Student: The target is a DUF551 domain-containing protein from Morganellaceae.

Target sequence: MSQWIKYSEQKPEKEGVYLWRMDSKTVDGEKVIARKRMRTRGAGHQSVLSPEFDYWDGYKLHVPEGLEWMEDDKTKPEIDFTGCDDISKCPFCQKTPLLHAYSPFVLPSPRGLNTFNLKCCAWNGSPTYNDPRELIKRWNNAVSK

Starting antibody Fv: VH: QVQLQESGPGLVKPSETLSLTCTVSGFSGKPNLIHWVRQAPGKGLEWLGVILGKELTNYNTPFTSRLTISVDTSKNQFSLKLSSVTAADTAVYYCARSDMSIIEHWGQGTLVTVSS VL: EIVLTQSPDFQSVTPKEKVTITCRASQSVGSNLHWYQQKPDQSPKLLIKHASTLVSGIPSRFSGSGSGTDFTLTINSLEAEDAATYYCQQSNSHPWTFGQGTKLEIK

The two are predicted to dock like this:
């Protein structure tokens, strides 16, 4: 029913909030999902309907390559946690680490990428992963016998 | 009892790669959480990064582009590689093992001088 | 990054006197603050863990207190062998950080 639409083939026709999806810049084959506004902006001497995370270089509006969108389906999570439930217990405290997600900030910015960290007594690092499944895989391997 | 010993060349030329090995002996039954810390002559201690078990690493921000910490688990040997060194990288380099949140064991340290 | 600021940087001390060294964190580290002693040409040696827990084998003249952002190391009758540089270190989050050090000398 709801399907992702390639921005290069079809664009939203109205202002509003949409779900947006794009390829992760750090993990091939992964997608980053965010809720962002389609709004009218100035672009030279014209008014243009464009995503709030666009970039105007003085001549042309740019959006991320491979950008997809759909109507806002409030039942869909902004962050895709599919496959994020098999986290090995910490060998130091025997608890399952907490998966923390850091969404892109709400201000208009081209940063656009979620970052992830596992938090546990022995591991309390900075969020550096864009794909939580890759982080979990590396954790599980690191703590395996 | 856990013991750590650093080894490697004491002299490295500018722009080359500093390479050190930390040999860990004494098995604790838990994965090794190995840190590298350095101390420039007359200066304080600087945390470089950590490796947990087989390959999960976290590096201090200034070093993320130059630093690699790795392990040969069959030998309990941990490696530090720091690329593109300058005189500012001259320091005593320590490897250290932590458990929960505490560094429990330090190696003796090895001085690495970066000079032409 | 959590910055730890020690005070004083340097102190010349008469034997048998009480010495107090402070460590202030730029944000709360809870009780994840530890104290090390380093003598010339030696590795750091852990003295106090988790702000106030004396490590086994460390003389009882050493004690630690504090939580959150303000911490104190106390040496309650300085001996000549205590001449060293002292560091606080936080393990609340990566990167782990050290204070700049406090060097103690004997008068």
């Amino acid at each position: 029913m709801s399907q992702w639409i390639k921005y290069s083939e079809q664009k939203p026709e109205k202002e509003g909030v949409y779900l947006w999806r794009m390829d992760s810049k750090t993990v091939d084959g992964e997608k980053v999902i965010a809720r962002k506004r389609m709004r009218t902006r100035g672009a030279g001497h014209q008014s243009v309907l464009s995503p709030e995370f666009d970039y105007w270089d003085g001549y042309k509006l740019h959006v991320p390559e491979g950008l997809e969108w759909m109507e806002d389906d409030k039942t869909k999570p902004e962050i895709d946690f599919t496959g994020c439930d098999d986290i090995s217990k910490c060998p130091f405290c025997q608890k399952t680490p907490l998966l923390h997600a850091y969404s892109p900030f709400v201000l208009p910015s081209p940063r656009g990428l979620n970052t992830f960290n596992l938090k546990c007594c022995a591991w309390n690092g900075s969020p550096t992963y864009n794909d939580p499944r890759e982080l979990i895989k590396r954790w599980n391997n690191a703590v395996s016998k | 009892q856990v013991q750590l010993q650093e080894s490697g060349p004491g002299l490295v030329k500018p722009s080359e790669t500093l390479s050190l090995t930390c040999t860990v002996s004494g098995f604790s039954g838990k994965p090794n959480l190995i840190h590298w810390v350095r101390q420039a002559p007359g200066k304080g201690l600087e945390w470089l990064g950590v490796i947990l078990g087989k390959e999960l690493t976290n590096y201090n921000t200034p070093f993320t582009s130059r630093l690699t910490i790795s392990v040969d688990t069959s030998k309990n040997q941990f490696s530090l590689k720091l690329s593109s060194v300058t005189a500012a990288d001259t320091a005593v380099y320590y490897c250290a093992r932590s458990d929960m949140s505490i560094i429990e064991h330090w190696g003796q340290g090895t001085l690495v001088t970066v000079s032409s | 990054e959590i910055v730890l600021t020690q005070s004083p940087d340097f102190q010349s001390v008469t034997p048998k006197e009480k010495v107090t060294i402070t460590c202030r964190a730029s944000q709360s580290v809870g009780s994840n603050l530890h104290w090390y002693q380093q003598k010339p040409d030696q590795s750091p040696k852990l003295l106090i863990k988790h702000a106030s827990t004396l490590v086994s084998g460390i003389p009882s003249r050493f004690s630690g207190s504090g939580s959150g952002t303000d911490f104190t190391l106390t040496i309650n009758s300085l001996e000549a062998e205590d001449a060293a540089t002292y560091y606080c270190q936080q393990s609340n989050s990566h990167p782990w950080t050290f204070g700049q050090g406090t060097k103690l000398e004997i008068k």

Tutor: All structures and binding outcomes here are computed predictions, so experiments might show something different.

Student: Numbering each chain sequentially, does changing heavy-chain proline 31 to isoleucine and leucine 52 to glutamate leave predicted binding better or worse than the start?

Tutor: Worse. Pro31 originally rests against target Pro91, and Leu52 against target Trp123 and Trp139. The variant has no reliable pose, so its contacts are unknown. Burying a charge beside two tryptophans is plausibly costly, but losing the rigid proline could also matter.

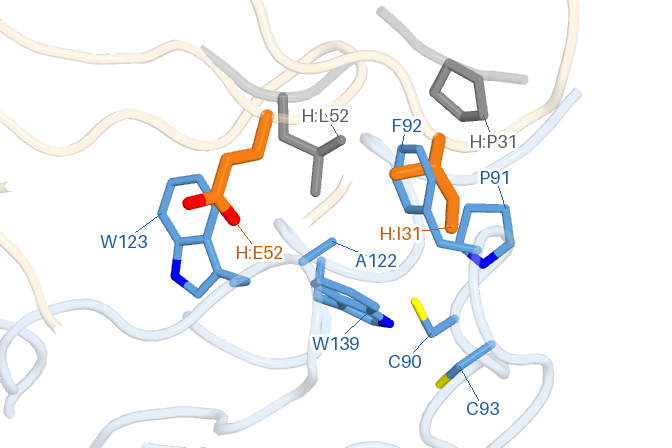
Heavy-chain proline 31 to isoleucine and leucine 52 to glutamate, overlaid on the earlier pose, with old side chains gray, new ones orange, and target residues including Pro91, Trp123 and Trp139 blue. The close-ups each come from a single predicted structure, whose polar contacts are dashed; some don't hold up in repeat predictions, and the text doesn't count them.

Student: Is changing heavy-chain leucine 52 to isoleucine and lysine 54 to serine likely to harm binding?

Tutor: Yes, likely harmful. In the current lead, still the start, Lys54 in CDR-H2 touches target Asn141 and hydrogen-bonds to Ser144. Serine may fall short of them, and isoleucine's different branching may fit the tryptophans poorly. The variant's placement is too uncertain to tell.

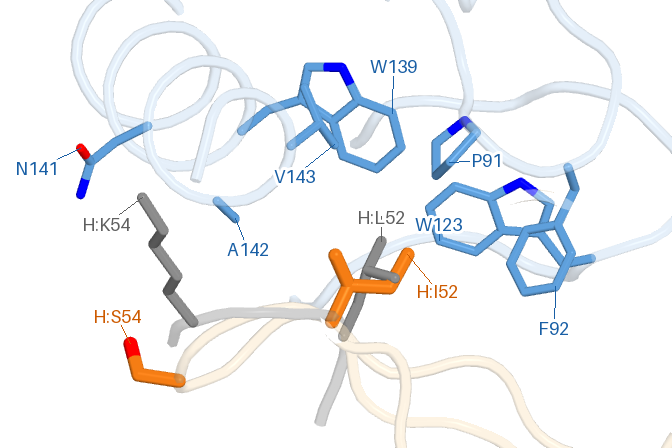
Heavy-chain leucine 52 to isoleucine and lysine 54 to serine, with target Trp123, Trp139 and Asn141.

Student: Would heavy-chain leucine 56 to glutamine make a better or a worse binder?

Tutor: A worse binder, by prediction. Leu56 also lies against target Trp123 and Trp139. No dependable pose emerges with glutamine, but this lone change suggests that the aromatic patch prefers a nonpolar partner to a polar amide.

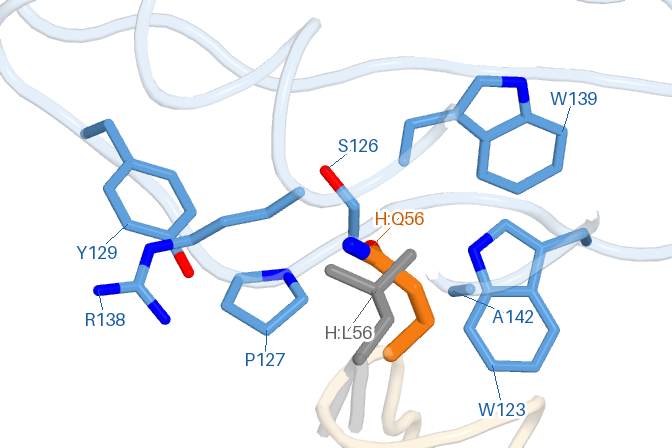
Heavy-chain leucine 56 to glutamine, with target Trp123 and Trp139.

Student: Describe how predicted affinity responds to changing heavy-chain lysine 30 to phenylalanine and asparagine 58 to isoleucine.

Tutor: Predicted affinity falls. In the current lead, Lys30 contacts target Phe92, and Asn58 contacts target Trp123. The variant cannot be placed confidently, and either change could be responsible. Adding hydrophobic groups beside aromatic residues is apparently not enough.

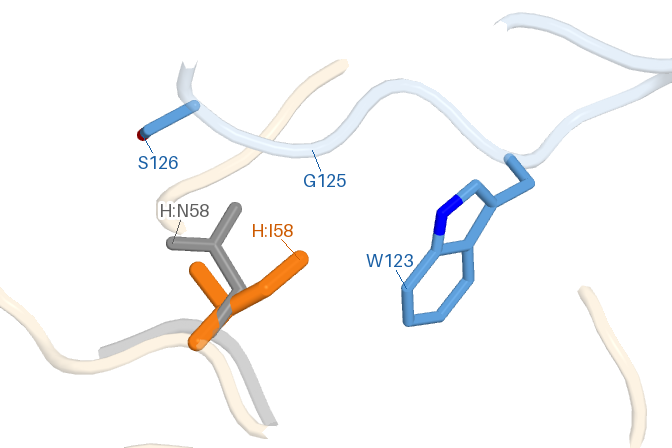
Heavy-chain asparagine 58 to isoleucine, with target Trp123, Gly125 and Ser126.

Student: Tell me whether light-chain serine 93 to aspartate leaves binding better or worse than the current lead.

Tutor: Neither; predicted binding looks about equal. Ser93 in CDR-L3 only grazes target Asn124, whereas aspartate hydrogen-bonds to it. The bond may just repay the cost of pulling water off the carboxylate. The start remains the lead.

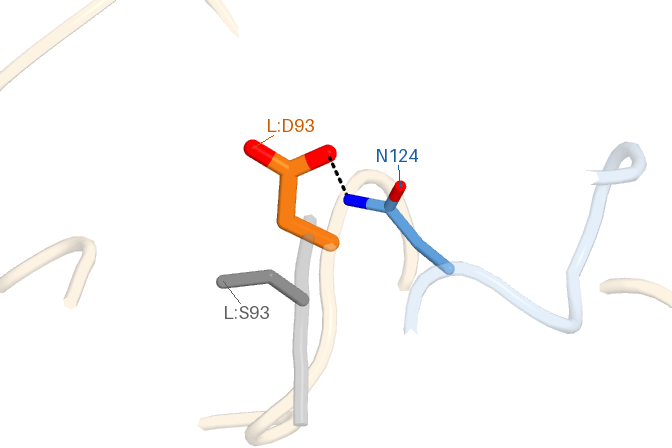
Light-chain serine 93 to aspartate, with target Asn124.

Student: Is changing heavy-chain valine 50 to glutamine and leucine 56 to lysine likely to be harmful?

Tutor: Yes, likely harmful. Val50 sits against target Trp123, and Leu56 against both tryptophans. The new contacts are uncertain, but I infer that an amide and a charge suit this surface poorly, consistent with glutamine at 56.

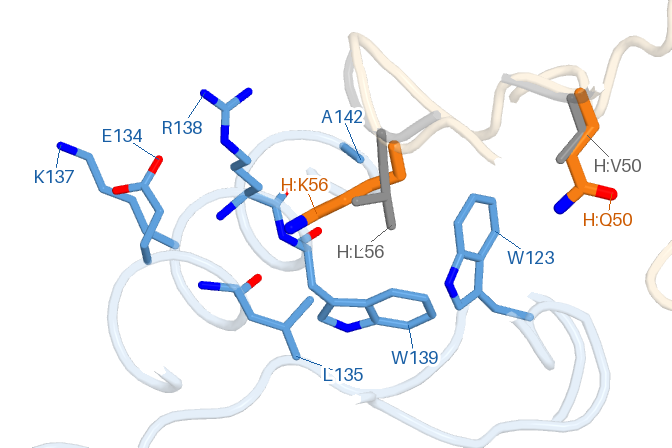
Heavy-chain valine 50 to glutamine and leucine 56 to lysine, overlaid on the earlier pose, with target Trp123, Arg138 and Trp139.

Student: Do heavy-chain leucine 33 to glycine and methionine 100 to valine make a better or a worse binder?

Tutor: A worse binder is expected. Leu33 in CDR-H1 spans target Phe92 and Trp123, while Met100 in CDR-H3 reaches target Phe92 and Cys121. Both replacements are smaller and probably leave gaps, though there is no trustworthy pose to confirm it.

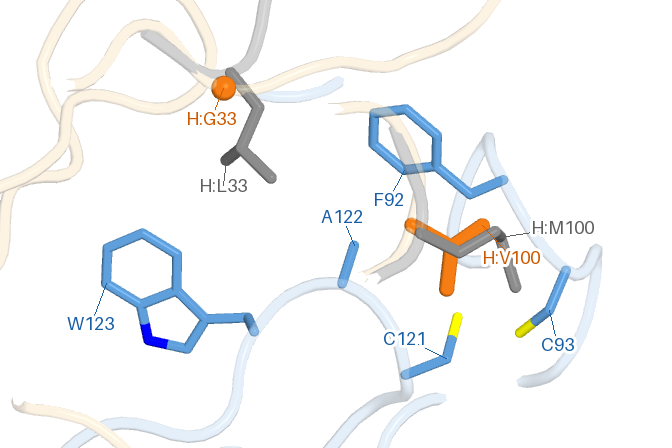
Heavy-chain leucine 33 to glycine and methionine 100 to valine, overlaid on the earlier pose, with target Phe92, Cys121 and Trp123.

Student: What happens to predicted affinity with heavy-chain glycine 53 to alanine and leucine 56 to isoleucine?

Tutor: It falls. Gly53 just brushes target Ala142 in the current lead, and the variant's binding position is unresolved. Alanine may restrict the loop's backbone, or isoleucine may meet the target's tryptophans less snugly than leucine.

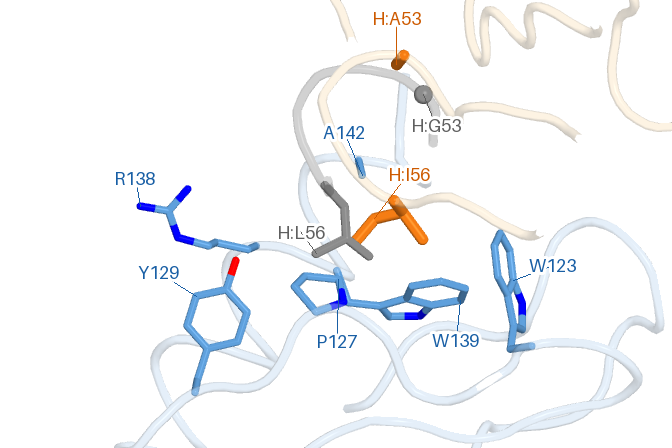
Heavy-chain glycine 53 to alanine and leucine 56 to isoleucine, with target Trp123, Trp139 and Ala142.

Student: Does light-chain histidine 94 to serine leave binding better or worse than the current lead?

Tutor: Worse, as modelled. His94 leans on target Trp123. The variant has no convincing pose, but as this is its only change, the ring probably supplies packing that little serine cannot.

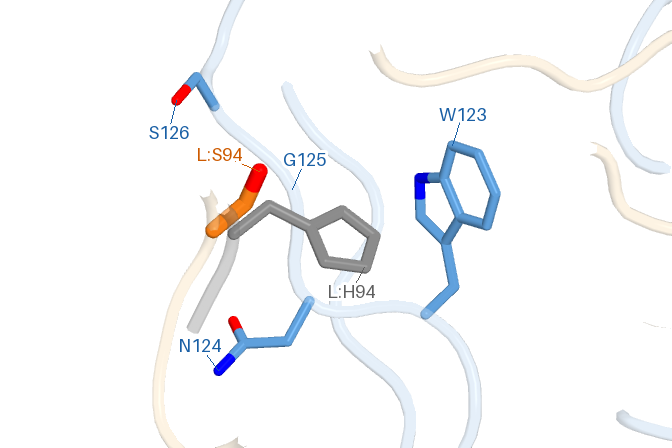
Light-chain histidine 94 to serine, overlaid on the earlier pose, with target Trp123 and Asn124.

Student: Is pairing light-chain serine 93 to asparagine with histidine 94 to serine likely to harm binding?

Tutor: Yes, likely harmful. Ser93 has only a slight contact with target Asn124, and whether asparagine adds more is unknown without a credible pose. Losing the histidine against target Trp123 could be explanation enough.

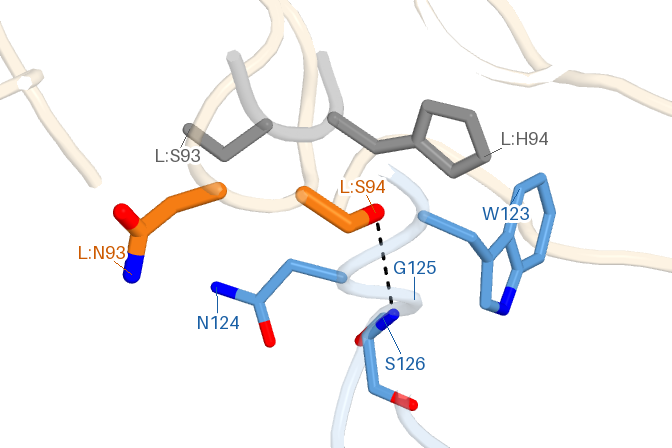
Light-chain serine 93 to asparagine and histidine 94 to serine, with target Trp123 and Asn124.

Student: Does heavy-chain asparagine 58 to aspartate turn this into a better or a worse binder?

Tutor: A better binder, by prediction, and it becomes the current lead. Asp58 keeps the contact with target Trp123, adds Gly125 and Ser126, and hydrogen-bonds to both the backbone and side chain of Ser126. A carboxylate accepts hydrogen bonds through both oxygens, which seems to suit this target loop. Elsewhere, heavy-chain Leu52 gains contact with target Ala142, while heavy-chain Glu55 loses its salt bridge to target Arg138.

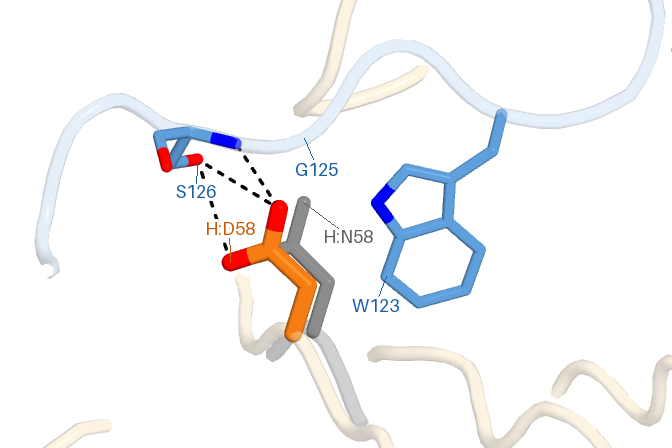
Heavy-chain asparagine 58 to aspartate, with target Trp123, Gly125 and Ser126.

Student: Describe the effect on predicted affinity of heavy-chain leucine 52 to tyrosine and lysine 54 to histidine.

Tutor: Predicted affinity falls sharply. Leu52 nestles among target Trp123, Trp139 and Ala142, and Lys54 hydrogen-bonds to target Ser144. Tyrosine may be too bulky and histidine may miss that bond, but no firm pose settles the question.

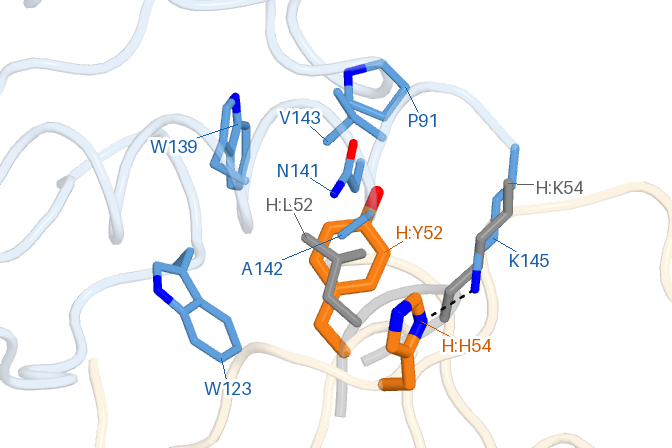
Heavy-chain leucine 52 to tyrosine and lysine 54 to histidine, with target Trp123, Trp139 and Ala142.

Student: Tell me whether heavy-chain glycine 53 to aspartate and threonine 57 to isoleucine leave binding better or worse.

Tutor: Worse, in the predictions. Asp53 meets target Ala142 more fully than glycine, while Ile57, like threonine, hardly reaches target Trp123. Heavy-chain Glu55 now touches target Arg138 but loses its hydrogen bond to Asn141. Heavy-chain Leu33 also leaves target Phe92, and light-chain His94 loses a backbone hydrogen bond with target Asn124. Those losses may outweigh the gains.

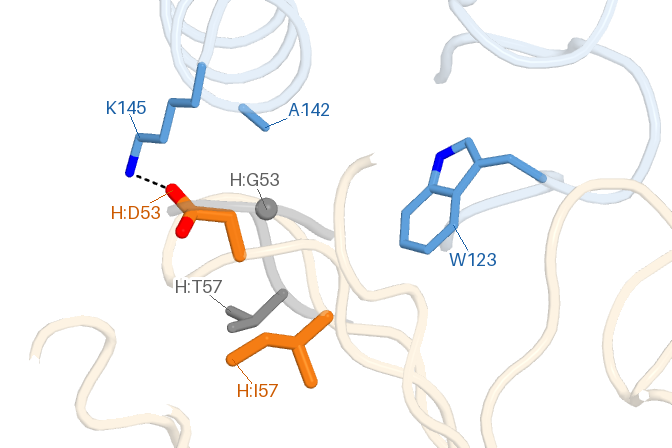
Heavy-chain glycine 53 to aspartate and threonine 57 to isoleucine, with target Trp123 and Ala142.

Student: Is changing heavy-chain aspartate 99 to asparagine and serine 101 to asparagine likely to be harmful?

Tutor: No, likely beneficial, and both join Asp58 in the current lead. Position 99 goes from packing against target Phe92 to skimming it. Ser101 hydrogen-bonds to the backbone of target Cys121, and Asn101 does so through its own backbone. These contacts don't explain the gain. Removing a charge beside Phe92 might help, but neither change is tried alone.

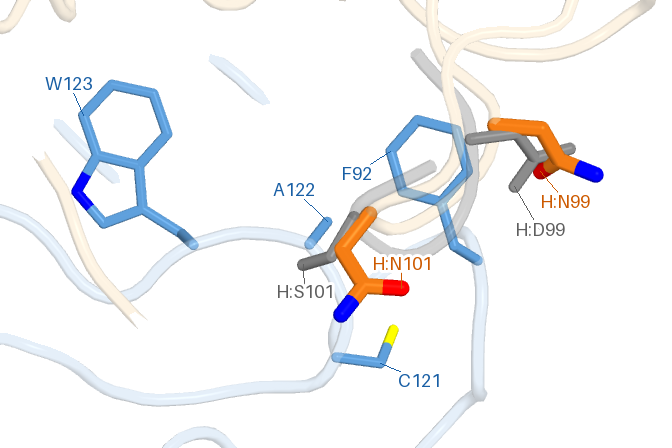
Heavy-chain aspartate 99 to asparagine and serine 101 to asparagine, with target Phe92 and Cys121.

Student: Would heavy-chain lysine 30 to alanine and leucine 56 to phenylalanine give a better or a worse binder?

Tutor: A far worse binder is predicted. Position 30 loses target Phe92 and only grazes Lys145. Phe56 keeps both tryptophans and adds target Ser126, Pro127, Leu135, Arg138 and Ala142, but the antibody shifts. Heavy-chain Leu33 trades target Trp123 for Pro91, heavy-chain Pro31 loses target Pro91, and heavy-chain Glu55 loses its bond to target Asn141. The larger ring may displace the interface, though losing the lysine could contribute.

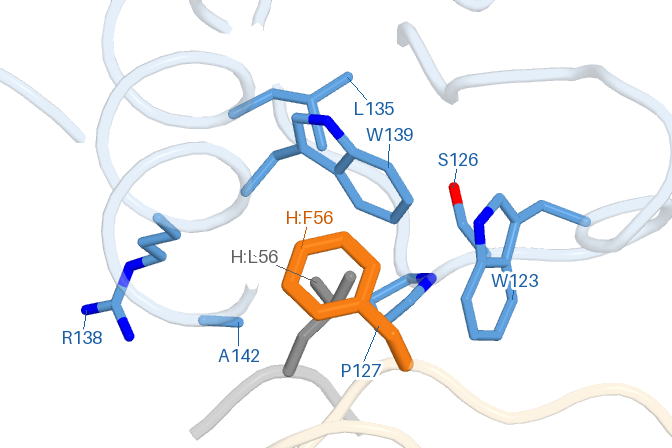
Heavy-chain leucine 56 to phenylalanine, with target Trp123, Leu135 and Trp139.

Student: How does predicted affinity respond to heavy-chain valine 50 to methionine and aspartate 58 to glutamate?

Tutor: It falls. Both new residues still touch target Trp123, and Glu58 keeps the hydrogen bonds to target Ser126, though it no longer packs there. Heavy-chain Leu33 loses target Phe92, heavy-chain Leu52 loses target Ala142, and light-chain Ser93 loses target Asn124, while heavy-chain Pro31 gains target Val143. The longer side chains may push their neighbours out of place.

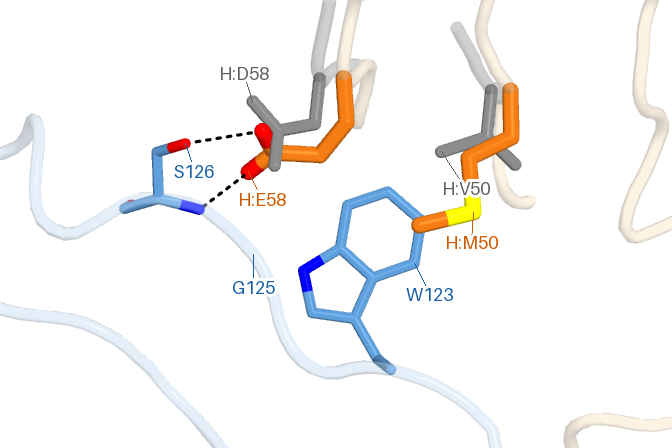
Heavy-chain valine 50 to methionine and aspartate 58 to glutamate, with target Trp123, Gly125 and Ser126.

Student: Do heavy-chain glutamate 55 to glycine and light-chain serine 93 to aspartate leave binding better or worse than the current lead?

Tutor: Better, as modelled, and both are kept. Gly55 gives up the hydrogen bond to target Asn141 and just brushes Ala142, while position 93 goes from touching target Asn124 to hydrogen-bonding with it. Heavy-chain Leu52 gains target Val143, and heavy-chain Lys54 forms a backbone-to-backbone hydrogen bond with target Ala142. Glycine may let CDR-H2 settle against the target's helix. Asp93 alone looks neutral in the starting design, but its share here is unknown.

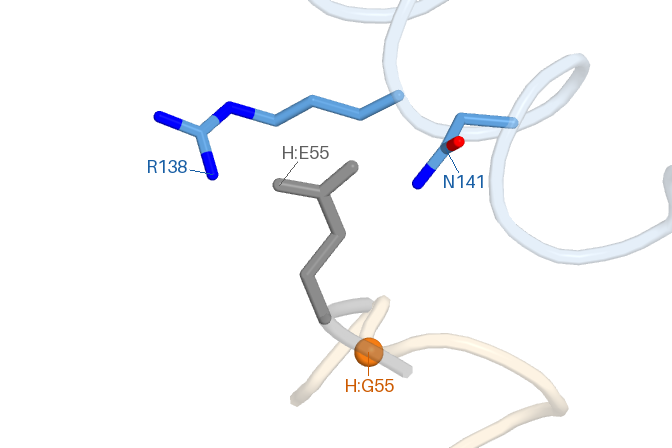
Heavy-chain glutamate 55 to glycine, with target Arg138 and Asn141.

Student: Which variant ranks best overall?

Tutor: The one with heavy-chain Gly55, Asp58, Asn99 and Asn101 and light-chain Asp93. It is predicted to bind far better than the start, with moderate confidence in its interface.

Its sequence: VH: QVQLQESGPGLVKPSETLSLTCTVSGFSGKPNLIHWVRQAPGKGLEWLGVILGKGLTDYNTPFTSRLTISVDTSKNQFSLKLSSVTAADTAVYYCARSNMNIIEHWGQGTLVTVSS VL: EIVLTQSPDFQSVTPKEKVTITCRASQSVGSNLHWYQQKPDQSPKLLIKHASTLVSGIPSRFSGSGSGTDFTLTINSLEAEDAATYYCQQSNDHPWTFGQGTKLEIK

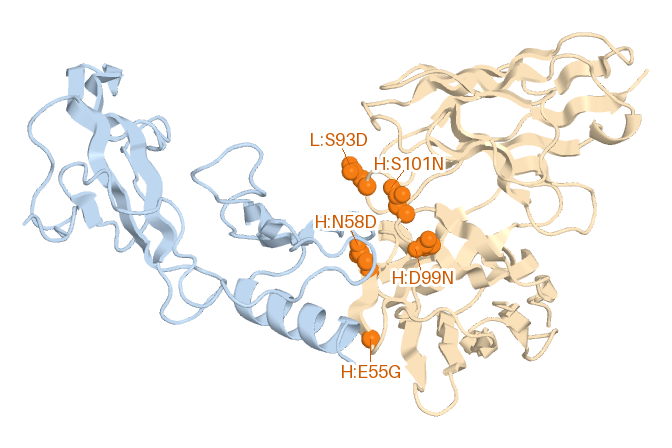
The whole final complex, with the target pale blue, the antibody pale orange and side chains that differ from the start as orange spheres.

Student: What does this target want from a binder?

Tutor: The predictions favor closely fitted nonpolar side chains over target Phe92, Trp123 and Trp139: heavy-chain Leu33, Val50, Leu52, Leu56 and Met100, helped by the ring of light-chain His94. Around them they favor hydrogen bonds, most clearly from a short carboxylate at heavy-chain 58 to target Ser126, with heavy-chain Lys54 bonding to target Ala142, Ser144 and Lys145. Asparagines at heavy-chain 99 and 101 are favored as a pair, as is flexible heavy-chain Gly55 with light-chain Asp93.

They disfavor making the nonpolar core polar, smaller, bulkier or differently branched, although most of that evidence comes from paired changes. Extra contacts at one position appear to be a poor trade when they disturb the packing elsewhere.